The binder covers a mostly helical surface of an anti-anti-sigma factor from Leptospira, where leucines and valines lie among small residues, with polar and charged side chains nearby. It is an 85-residue helical minibinder, and the variants below are each ranked against the working design, meaning the best one so far. Every structure and every effect on binding here is computed, not measured.

Target sequence: MVFNEKVYISLKLNDLTLEHEEFRIFLNSFLEKNPTCIVLDFSDIEVISSVSLGVLVSFANRVRSLGINVETVNVSNRLKQILKLVSLDRVFGTL

Starting binder: PSDEENMEEFKKELRKYLKRHPNDQTPLARAARWLLGEIEFDELGDFTDEDWAAFFSGLFDVLRNGKAGVKRFLEKLEKAKAEAQ

The two are predicted to dock like this:
Amino acid sequence: MVFNEKVYISLKLNDLTLEHEEFRIFLNSFLEKNPTCIVLDFSDIEVISSVSLGVLVSFANRVRSLGINVETVNVSNRLKQILKLVSLDRVFGTL
Amino acid sequence: PSDEENMEEFKKELRKYLKRHPNDQTPLARAARWLLGEIEFDELGDFTDEDWAAFFSGLFDVLRNGKAGVKRFLEKLEKAKAEAQ
Repeated sequence: MVFNEKVYISLKLNDLTLEHEEFRIFLNSFLEKNPTCIVLDFSDIEVISSVSLGVLVSFANRVRSLGINVETVNVSNRLKQILKLVSLDRVFGTL
Repeated sequence: PSDEENMEEFKKELRKYLKRHPNDQTPLARAARWLLGEIEFDELGDFTDEDWAAFFSGLFDVLRNGKAGVKRFLEKLEKAKAEAQ
């Protein structure tokens, strides 16, 4: 069995301006690639709304329930501190 | 007050609420327990996007507005508990 299919999701400012249903559909489309790991790339993100954050948390939770690993990369120091303060480091993995 | 000071005030008030209402199992109460480290993430159960948005909106209100945000969050908890009964 090959375990090398990491799927990177580059989160863009435009994606975070989508309505929550459109954002959820966007994220879920990456599951069609049959990933063993989803990598959320925050390199373009300095701030995130509560709605977008809720969609991401729901997505990460669903992905893990399917047995798929979730990782995050390129989280700014400011966003990292906020995520740790609200305990989301336990959801998105080591920040 | 700093984000850290607002969060500590919030946690203090959440501990008081949960002690008074140990059987409150609403999504907000479970999220509060998770925030306090009393339960693990996999013990939360299912949350809707709306449940998560309400929780994080309330957290950001606390960080931004301090005690006023804490008061509003406690009111959300009381309302959710009343509706679940």

The first step is Phe56 to Met, in the binder's third helix, where the ring lies against the target's Ser50, Leu53, Gly54, Val57 and Leu88. As far as predicted binding goes, the substitution is detrimental, and Phe stays. The variant can't be placed reliably on the target, so there are no new contacts to read. Methionine is hydrophobic too, but its flexible chain may be a poor stand-in for a broad, rigid ring.

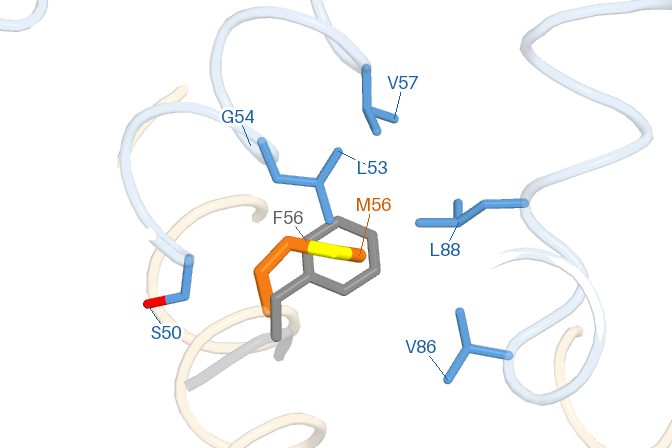
Phe56 to Met, with the old side chain in gray, the new one in orange, and target residues including Leu53, Val57 and Leu88 in blue. In every panel, a dashed line is a polar contact in that particular model; the text goes by what most predictions agree on, which may be fewer bonds.

Let's talk about Glu50 to His, in the same helix, where the glutamate only grazes the target's His20. It isn't predicted to change binding appreciably, so it isn't kept. The histidine finds no lasting partner on the target, and there was probably little to lose.

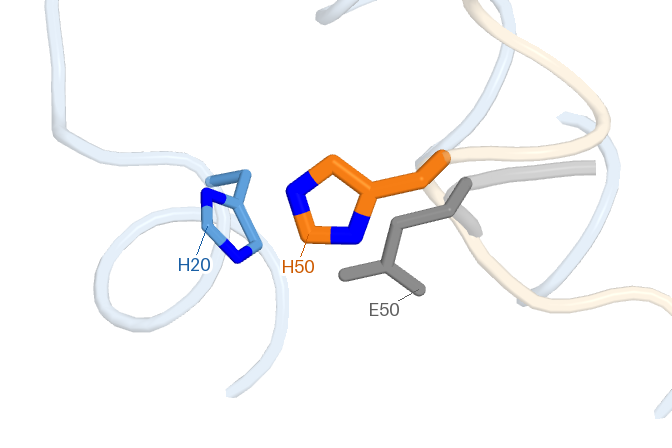
Glu50 to His, beside the target's His20.

Phe56 to Asn puts a short amide where the ring meets the target's Leu53, Val57 and Leu88. This is likely a large setback for predicted binding, and it is dropped. No dependable bound arrangement emerges. An amide would plausibly give up its hydrogen bonds to water and get little back from these nonpolar neighbors.

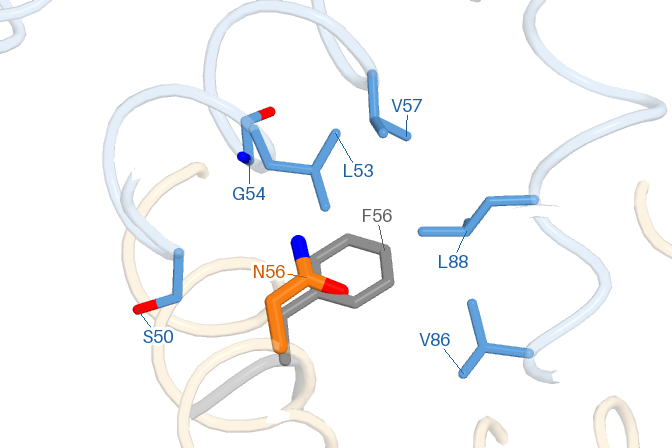
Phe56 to Asn, with the target's Leu53, Gly54, Val57 and Leu88.

Phe56 to Ser replaces the same ring, on the same hydrophobic patch, with a small hydroxyl-bearing side chain. Predicted affinity is diminished versus the working design, which stays as it is. Again the binder's placement is uncertain. Losing the ring's packing is the likely cost, though size alone can't explain why Ser suffers less than Asn.

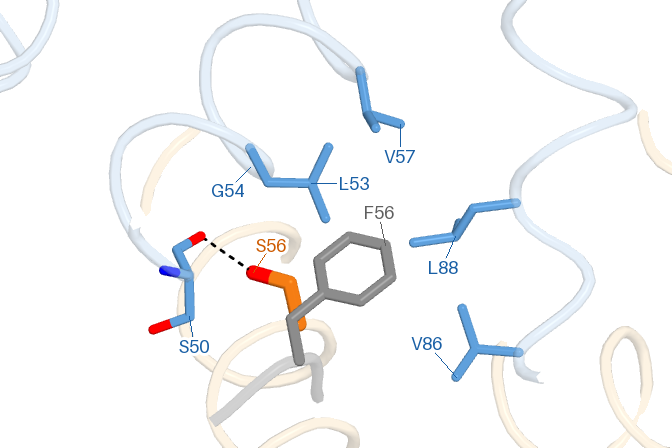
Phe56 to Ser, with the target's Ser50, Leu53, Val57 and Leu88.

Over in the second helix, the next step is Trp34 to Glu. The tryptophan rests against the target's Ser87, Leu88, Arg90 and Val91, with a backbone hydrogen bond to Arg90. Relative to the working design, the substitution is expected to be highly detrimental to binding, so Trp stays. The modelled complex is too uncertain to show what Glu does. A carboxylate near an arginine might look attractive, but it presumably can't replace the surface an indole buries.

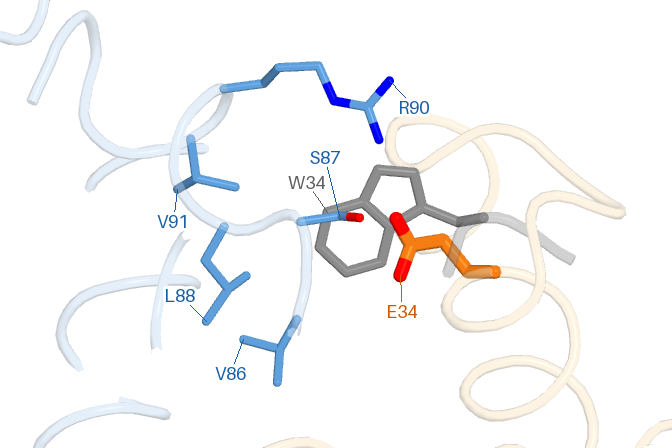
Trp34 to Glu, with the target's Ser87, Leu88, Arg90 and Val91.

Met7 to Phe changes a first-helix residue that leans on the target's Leu85. As far as binding the target goes, it is predicted to be neutral, and Met is retained. The ring reaches the target's Val86 as well as Leu85, but the extra reach apparently brings no net benefit.

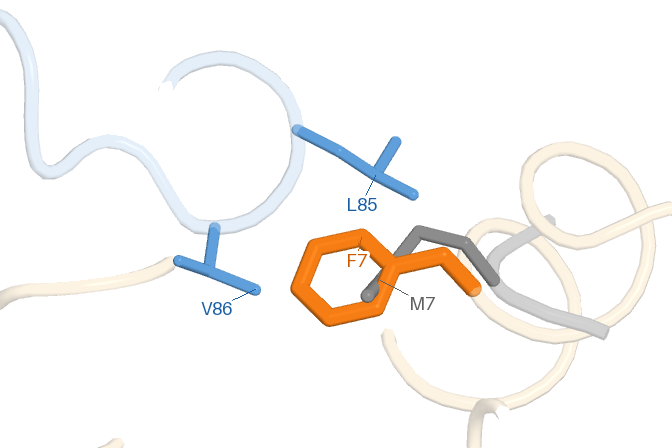
Met7 to Phe, beside the target's Leu85 and Val86.

Now take Asp49 to Leu, in the third helix. The aspartate forms a salt bridge with the target's Arg24 and a hydrogen bond with its Ser58. The substitution doesn't noticeably change computed binding and isn't carried forward. Leucine lies against the target's His20, Gly54 and Val55 instead, so new packing may roughly pay for the lost polar interactions.

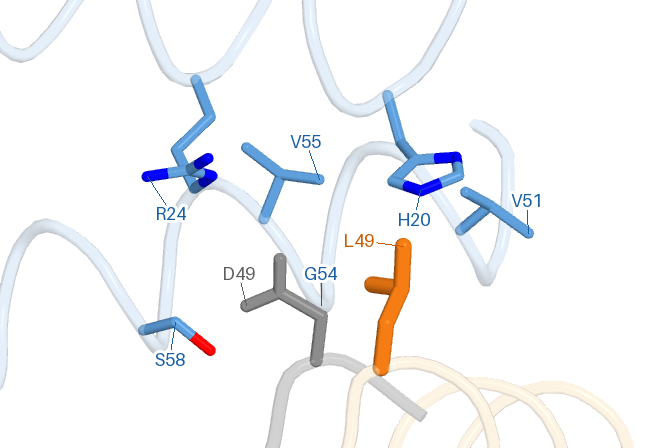
Asp49 to Leu, with the target's His20, Arg24, Val55 and Ser58.

Asp3 to Met comes near the start of the first helix, where the aspartate just brushes the target's Leu85. By the prediction, it is an improvement, and Met3 joins the working design. The methionine settles properly against Leu85. A leucine offers a carboxylate nothing to pair with, so a nonpolar chain that can help cover it is probably the better neighbor.

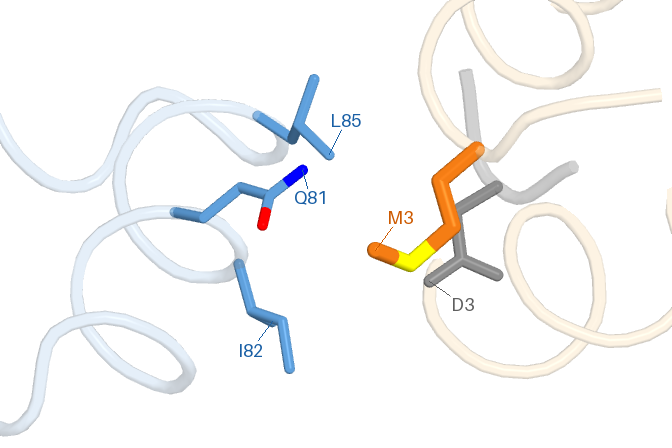
Asp3 to Met, with the target's Gln81, Ile82 and Leu85.

One helical turn along is Met7 to Leu. With Met3 in place, Met7 makes only light contact with the target's Leu85 and Val86. Modelled affinity falls below that of the working design, so Met7 stays. Leucine does sit against Leu85, and the contacts don't explain the loss. Since the larger Phe was tolerated earlier, shape seems a likelier cause than bulk.

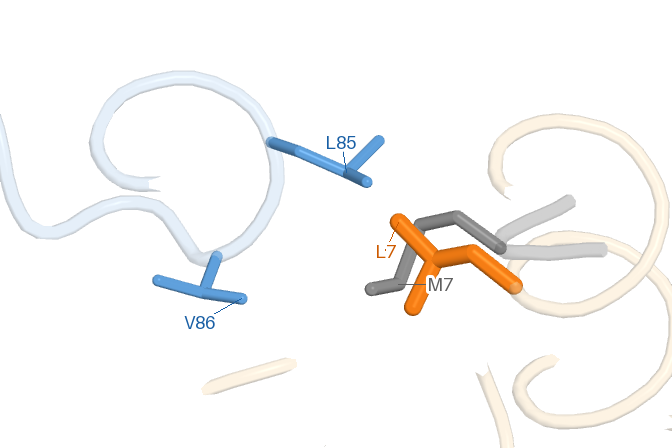
Met7 to Leu, beside the target's Leu85 and Val86.

Leu63 to Phe enlarges a third-helix residue that also skims the target's Leu85 and Val86. Compared with the working design, it is likely detrimental to binding, and it is set aside. The ring is modelled against Val86, so closer contact again fails to pay. Perhaps a rigid aromatic is awkward to accommodate here, although the contacts don't establish that.

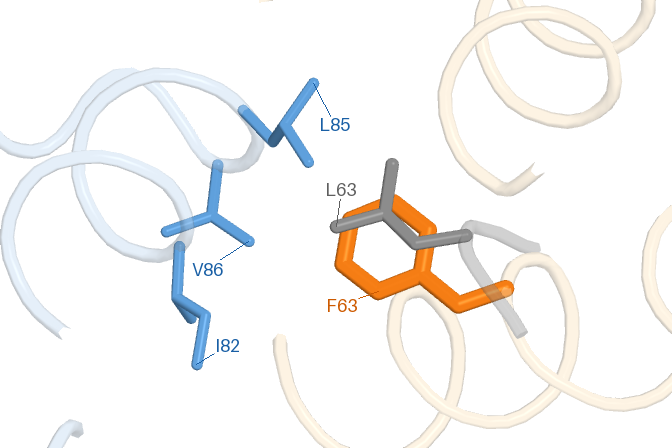
Leu63 to Phe, with the target's Ile82, Leu85 and Val86.

Ala53 to Gly removes a third-helix methyl group that rests on the target's Val51. For predicted binding, this is neutral, and Ala stays. Glycine only brushes the target's Ser50 and Gly54, while the binder's Phe56 loses its contact with Gly54. The methyl seems to contribute little, even though alanine generally suits a helix better.

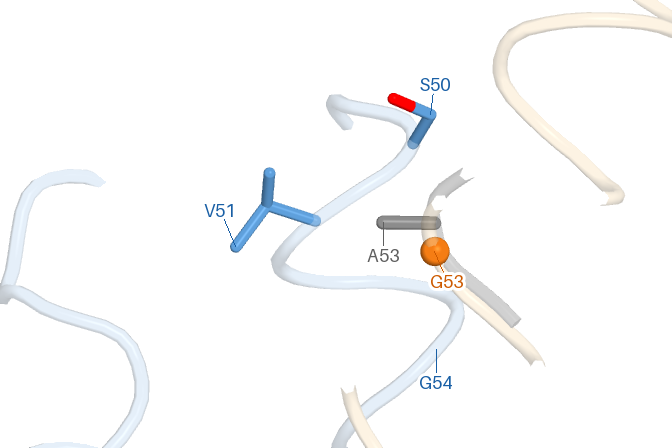
Ala53 to Gly, with the target's Ser50, Val51 and Gly54.

Consider Phe47 to Leu, in the loop before the third helix, where the ring has only a glancing contact with the target's Ser58. It is predicted to help binding, and Leu47 is carried forward alongside Met3. Leucine is just as loosely engaged with Ser58, but the binder's Phe56 gains contact with the target's Val86 and loses it with Gly54. The local contacts don't account for the gain. A smaller loop residue may let the neighboring helix seat a little differently.

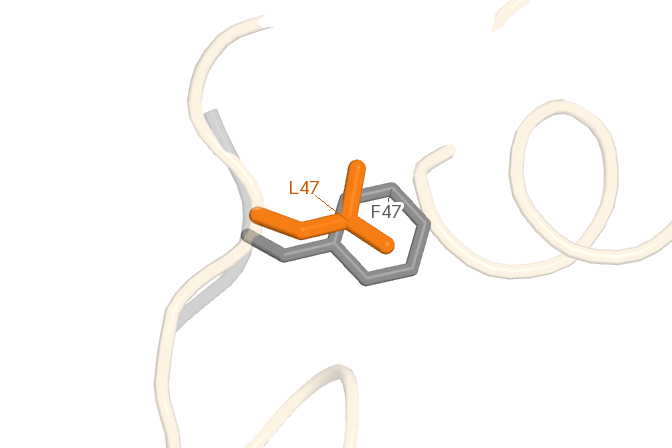
Phe47 to Leu, with no target residue near enough to be drawn.

Met7 to Phe now comes up in this updated background, where the methionine still lightly touches the target's Leu85 and Val86. It is likely a wash for predicted binding, and Met remains. Phe engages both residues more fully, and the binder's Phe56 regains the target's Gly54. Meanwhile the binder's Trp34 trades the target's Ser87 for Leu88, and the binder's Phe41 comes away from the target's Val57 and Val91. The gains and losses may simply cancel.

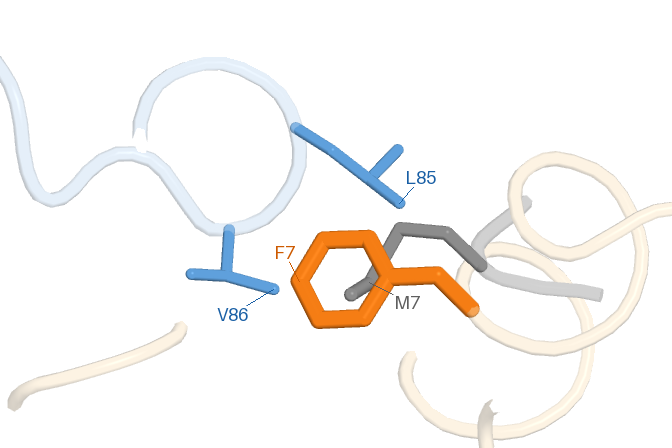
Met7 to Phe, with the target's Leu85 and Val86.

Asp49 to Leu also returns. Here the aspartate touches the target's Val55, besides its salt bridge to Arg24 and hydrogen bond to Ser58. Computed affinity is retained, and the working design is unchanged. As before, leucine lies against the target's His20, Gly54 and Val55, which supports the idea that those polar links are replaceable.

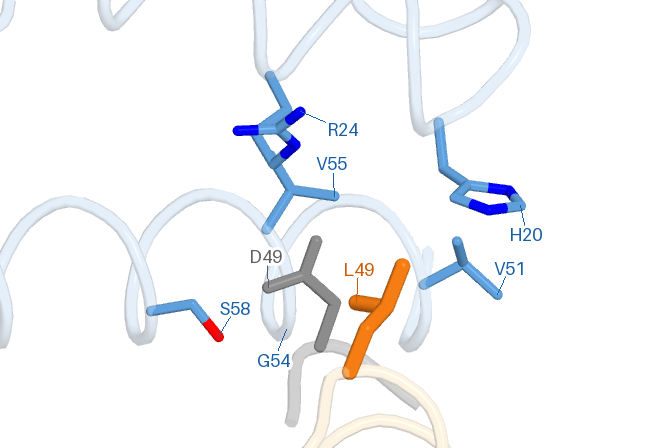
Asp49 to Leu, with the target's His20, Arg24, Gly54, Val55 and Ser58.

Asp49 to Ser puts a smaller, uncharged side chain where the aspartate meets the target's Arg24, Val55 and Ser58. Relative to the working design, it is predicted to be highly beneficial for binding, and Ser49 is adopted. Serine itself keeps only the Val55 contact, and the gains appear elsewhere. In the binder's loop, Phe41 adds a backbone hydrogen bond to the target's Asn61, and Asp42 forms a salt bridge with the target's Arg64. The binder's Trp52 now reaches the target's Ser58, while the binder's Ala53 leaves the target's Val51. My reading is that a small residue here lets the loop and helix settle into a better fit, worth more than the original salt bridge.

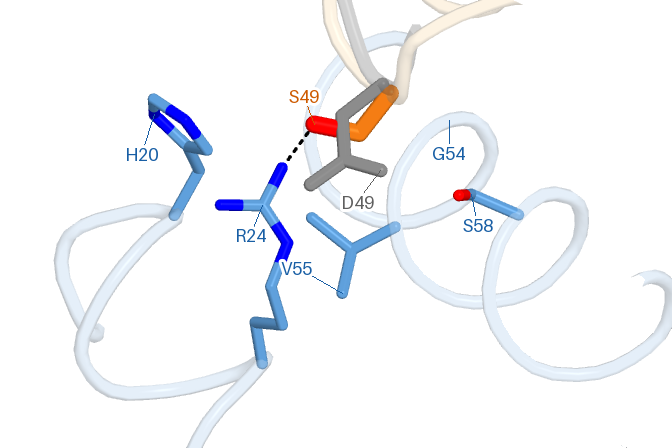
Asp49 to Ser, with the target's Arg24, Val55 and Ser58.

Ser49 to Ile swaps that serine, resting on the target's Val55, for a branched hydrophobic residue. As far as modelled binding goes, it is detrimental, so Ser stays. Isoleucine touches the target's His20 and Arg24 as well as Val55, and the binder's Ala53 returns to the target's Val51. However, the loop's hydrogen bond to the target's Asn61 and its salt bridge to Arg64 both disappear. That fits the idea that Asp, Leu and Ile all take up too much room for the arrangement Ser allows.

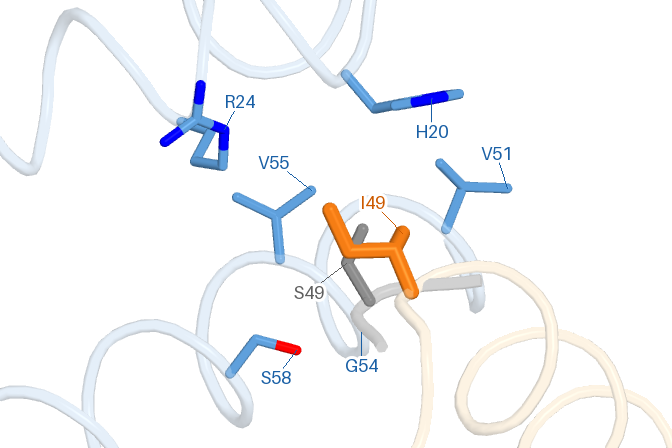
Ser49 to Ile, with the target's His20, Arg24, Val51 and Val55.

Let's look at Trp52 to Val, in the third helix, where the indole lies across the target's Gly54, Val57 and Ser58. It is expected to hurt binding badly, and Trp is kept. Valine still meets Gly54 and Val57 but falls short of Ser58. The binder also loses Leu35's backbone hydrogen bond to the target's Arg90, Asp42's salt bridge to the target's Arg64, and Phe56's contact with the target's Ser50. Glycine leaves a shallow hollow on a helix, and a broad ring probably fills it in a way that steadies the wider interface.

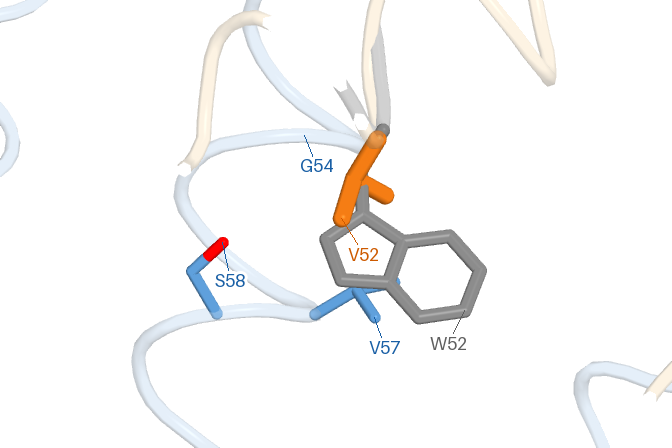
Trp52 to Val, with the target's Gly54, Val57 and Ser58.

Phe56 to Trp enlarges the ring that now sits among the target's Ser50, Leu53, Val57, Val86 and Leu88. The prediction makes it a major setback, and it is not kept. Tryptophan holds on to all of those but Val57. The binder's Ala53 regains the target's Val51, but the backbone hydrogen bonds from the binder's Leu35 and Phe41 to the target's Arg90 and Asn61 go, as does Phe41's contact with the target's Arg64. The indole seems too large, shifting the binder at the expense of contacts elsewhere.

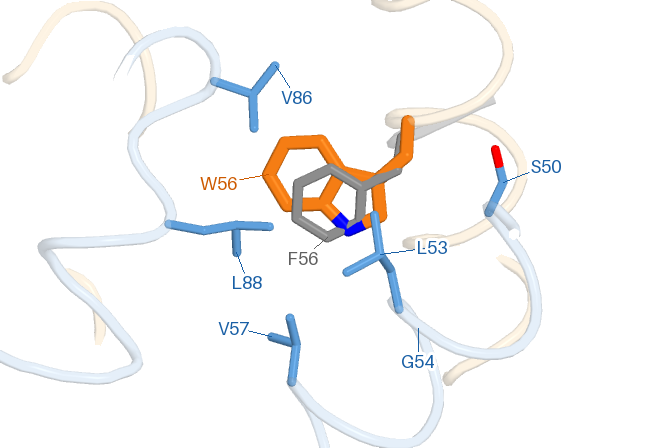
Phe56 to Trp, with the target's Ser50, Leu53, Val57, Val86 and Leu88.

The best design overall combines Asp3 to Met, Phe47 to Leu and Asp49 to Ser. It is predicted to bind far better than the start, and its interface is modelled with confidence.

Final binder: PSMEENMEEFKKELRKYLKRHPNDQTPLARAARWLLGEIEFDELGDLTSEDWAAFFSGLFDVLRNGKAGVKRFLEKLEKAKAEAQ

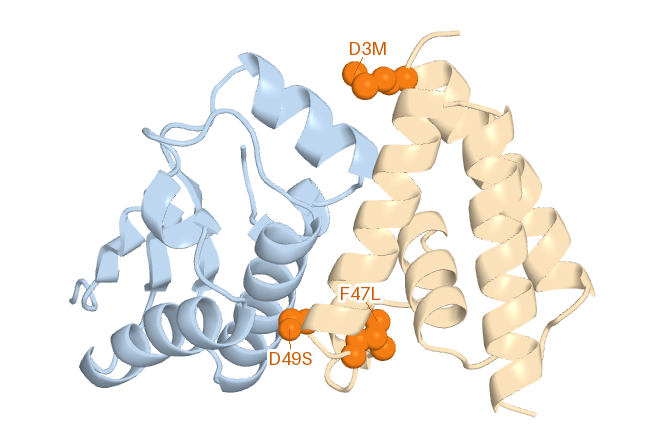
The whole final complex, with the target in pale blue, the binder in pale orange, and the side chains that differ from the start as orange spheres.

For this target, the predictions favor an interface carried by well-fitted aromatics. On the binder, that means Trp34 against the target's Arg90 and Val91, Trp52 over the target's Gly54, and Phe56 among the target's Leu53, Val57 and Leu88. Position 56 looks especially particular, since flexible, polar and larger replacements all lose ground. The binder's Leu35, Phe41, Asp42, Leu59 and Phe60 also make contacts, but they are never varied, so their preferences remain open.

Around that core, the predictions favor a binder with nonpolar Met at position 3 beside the target's Leu85, Leu over Phe at loop position 47, and above all a small Ser at 49, which comes with polar links from the loop to the target's Asn61 and Arg64. The binder tolerates Phe at 7, His at 50 and Gly at 53 without gaining from them. The things to avoid are replacing the core rings, restoring bulk at 49, and putting Leu at 7 or Phe at 63, even where the new side chain appears to touch more of the target.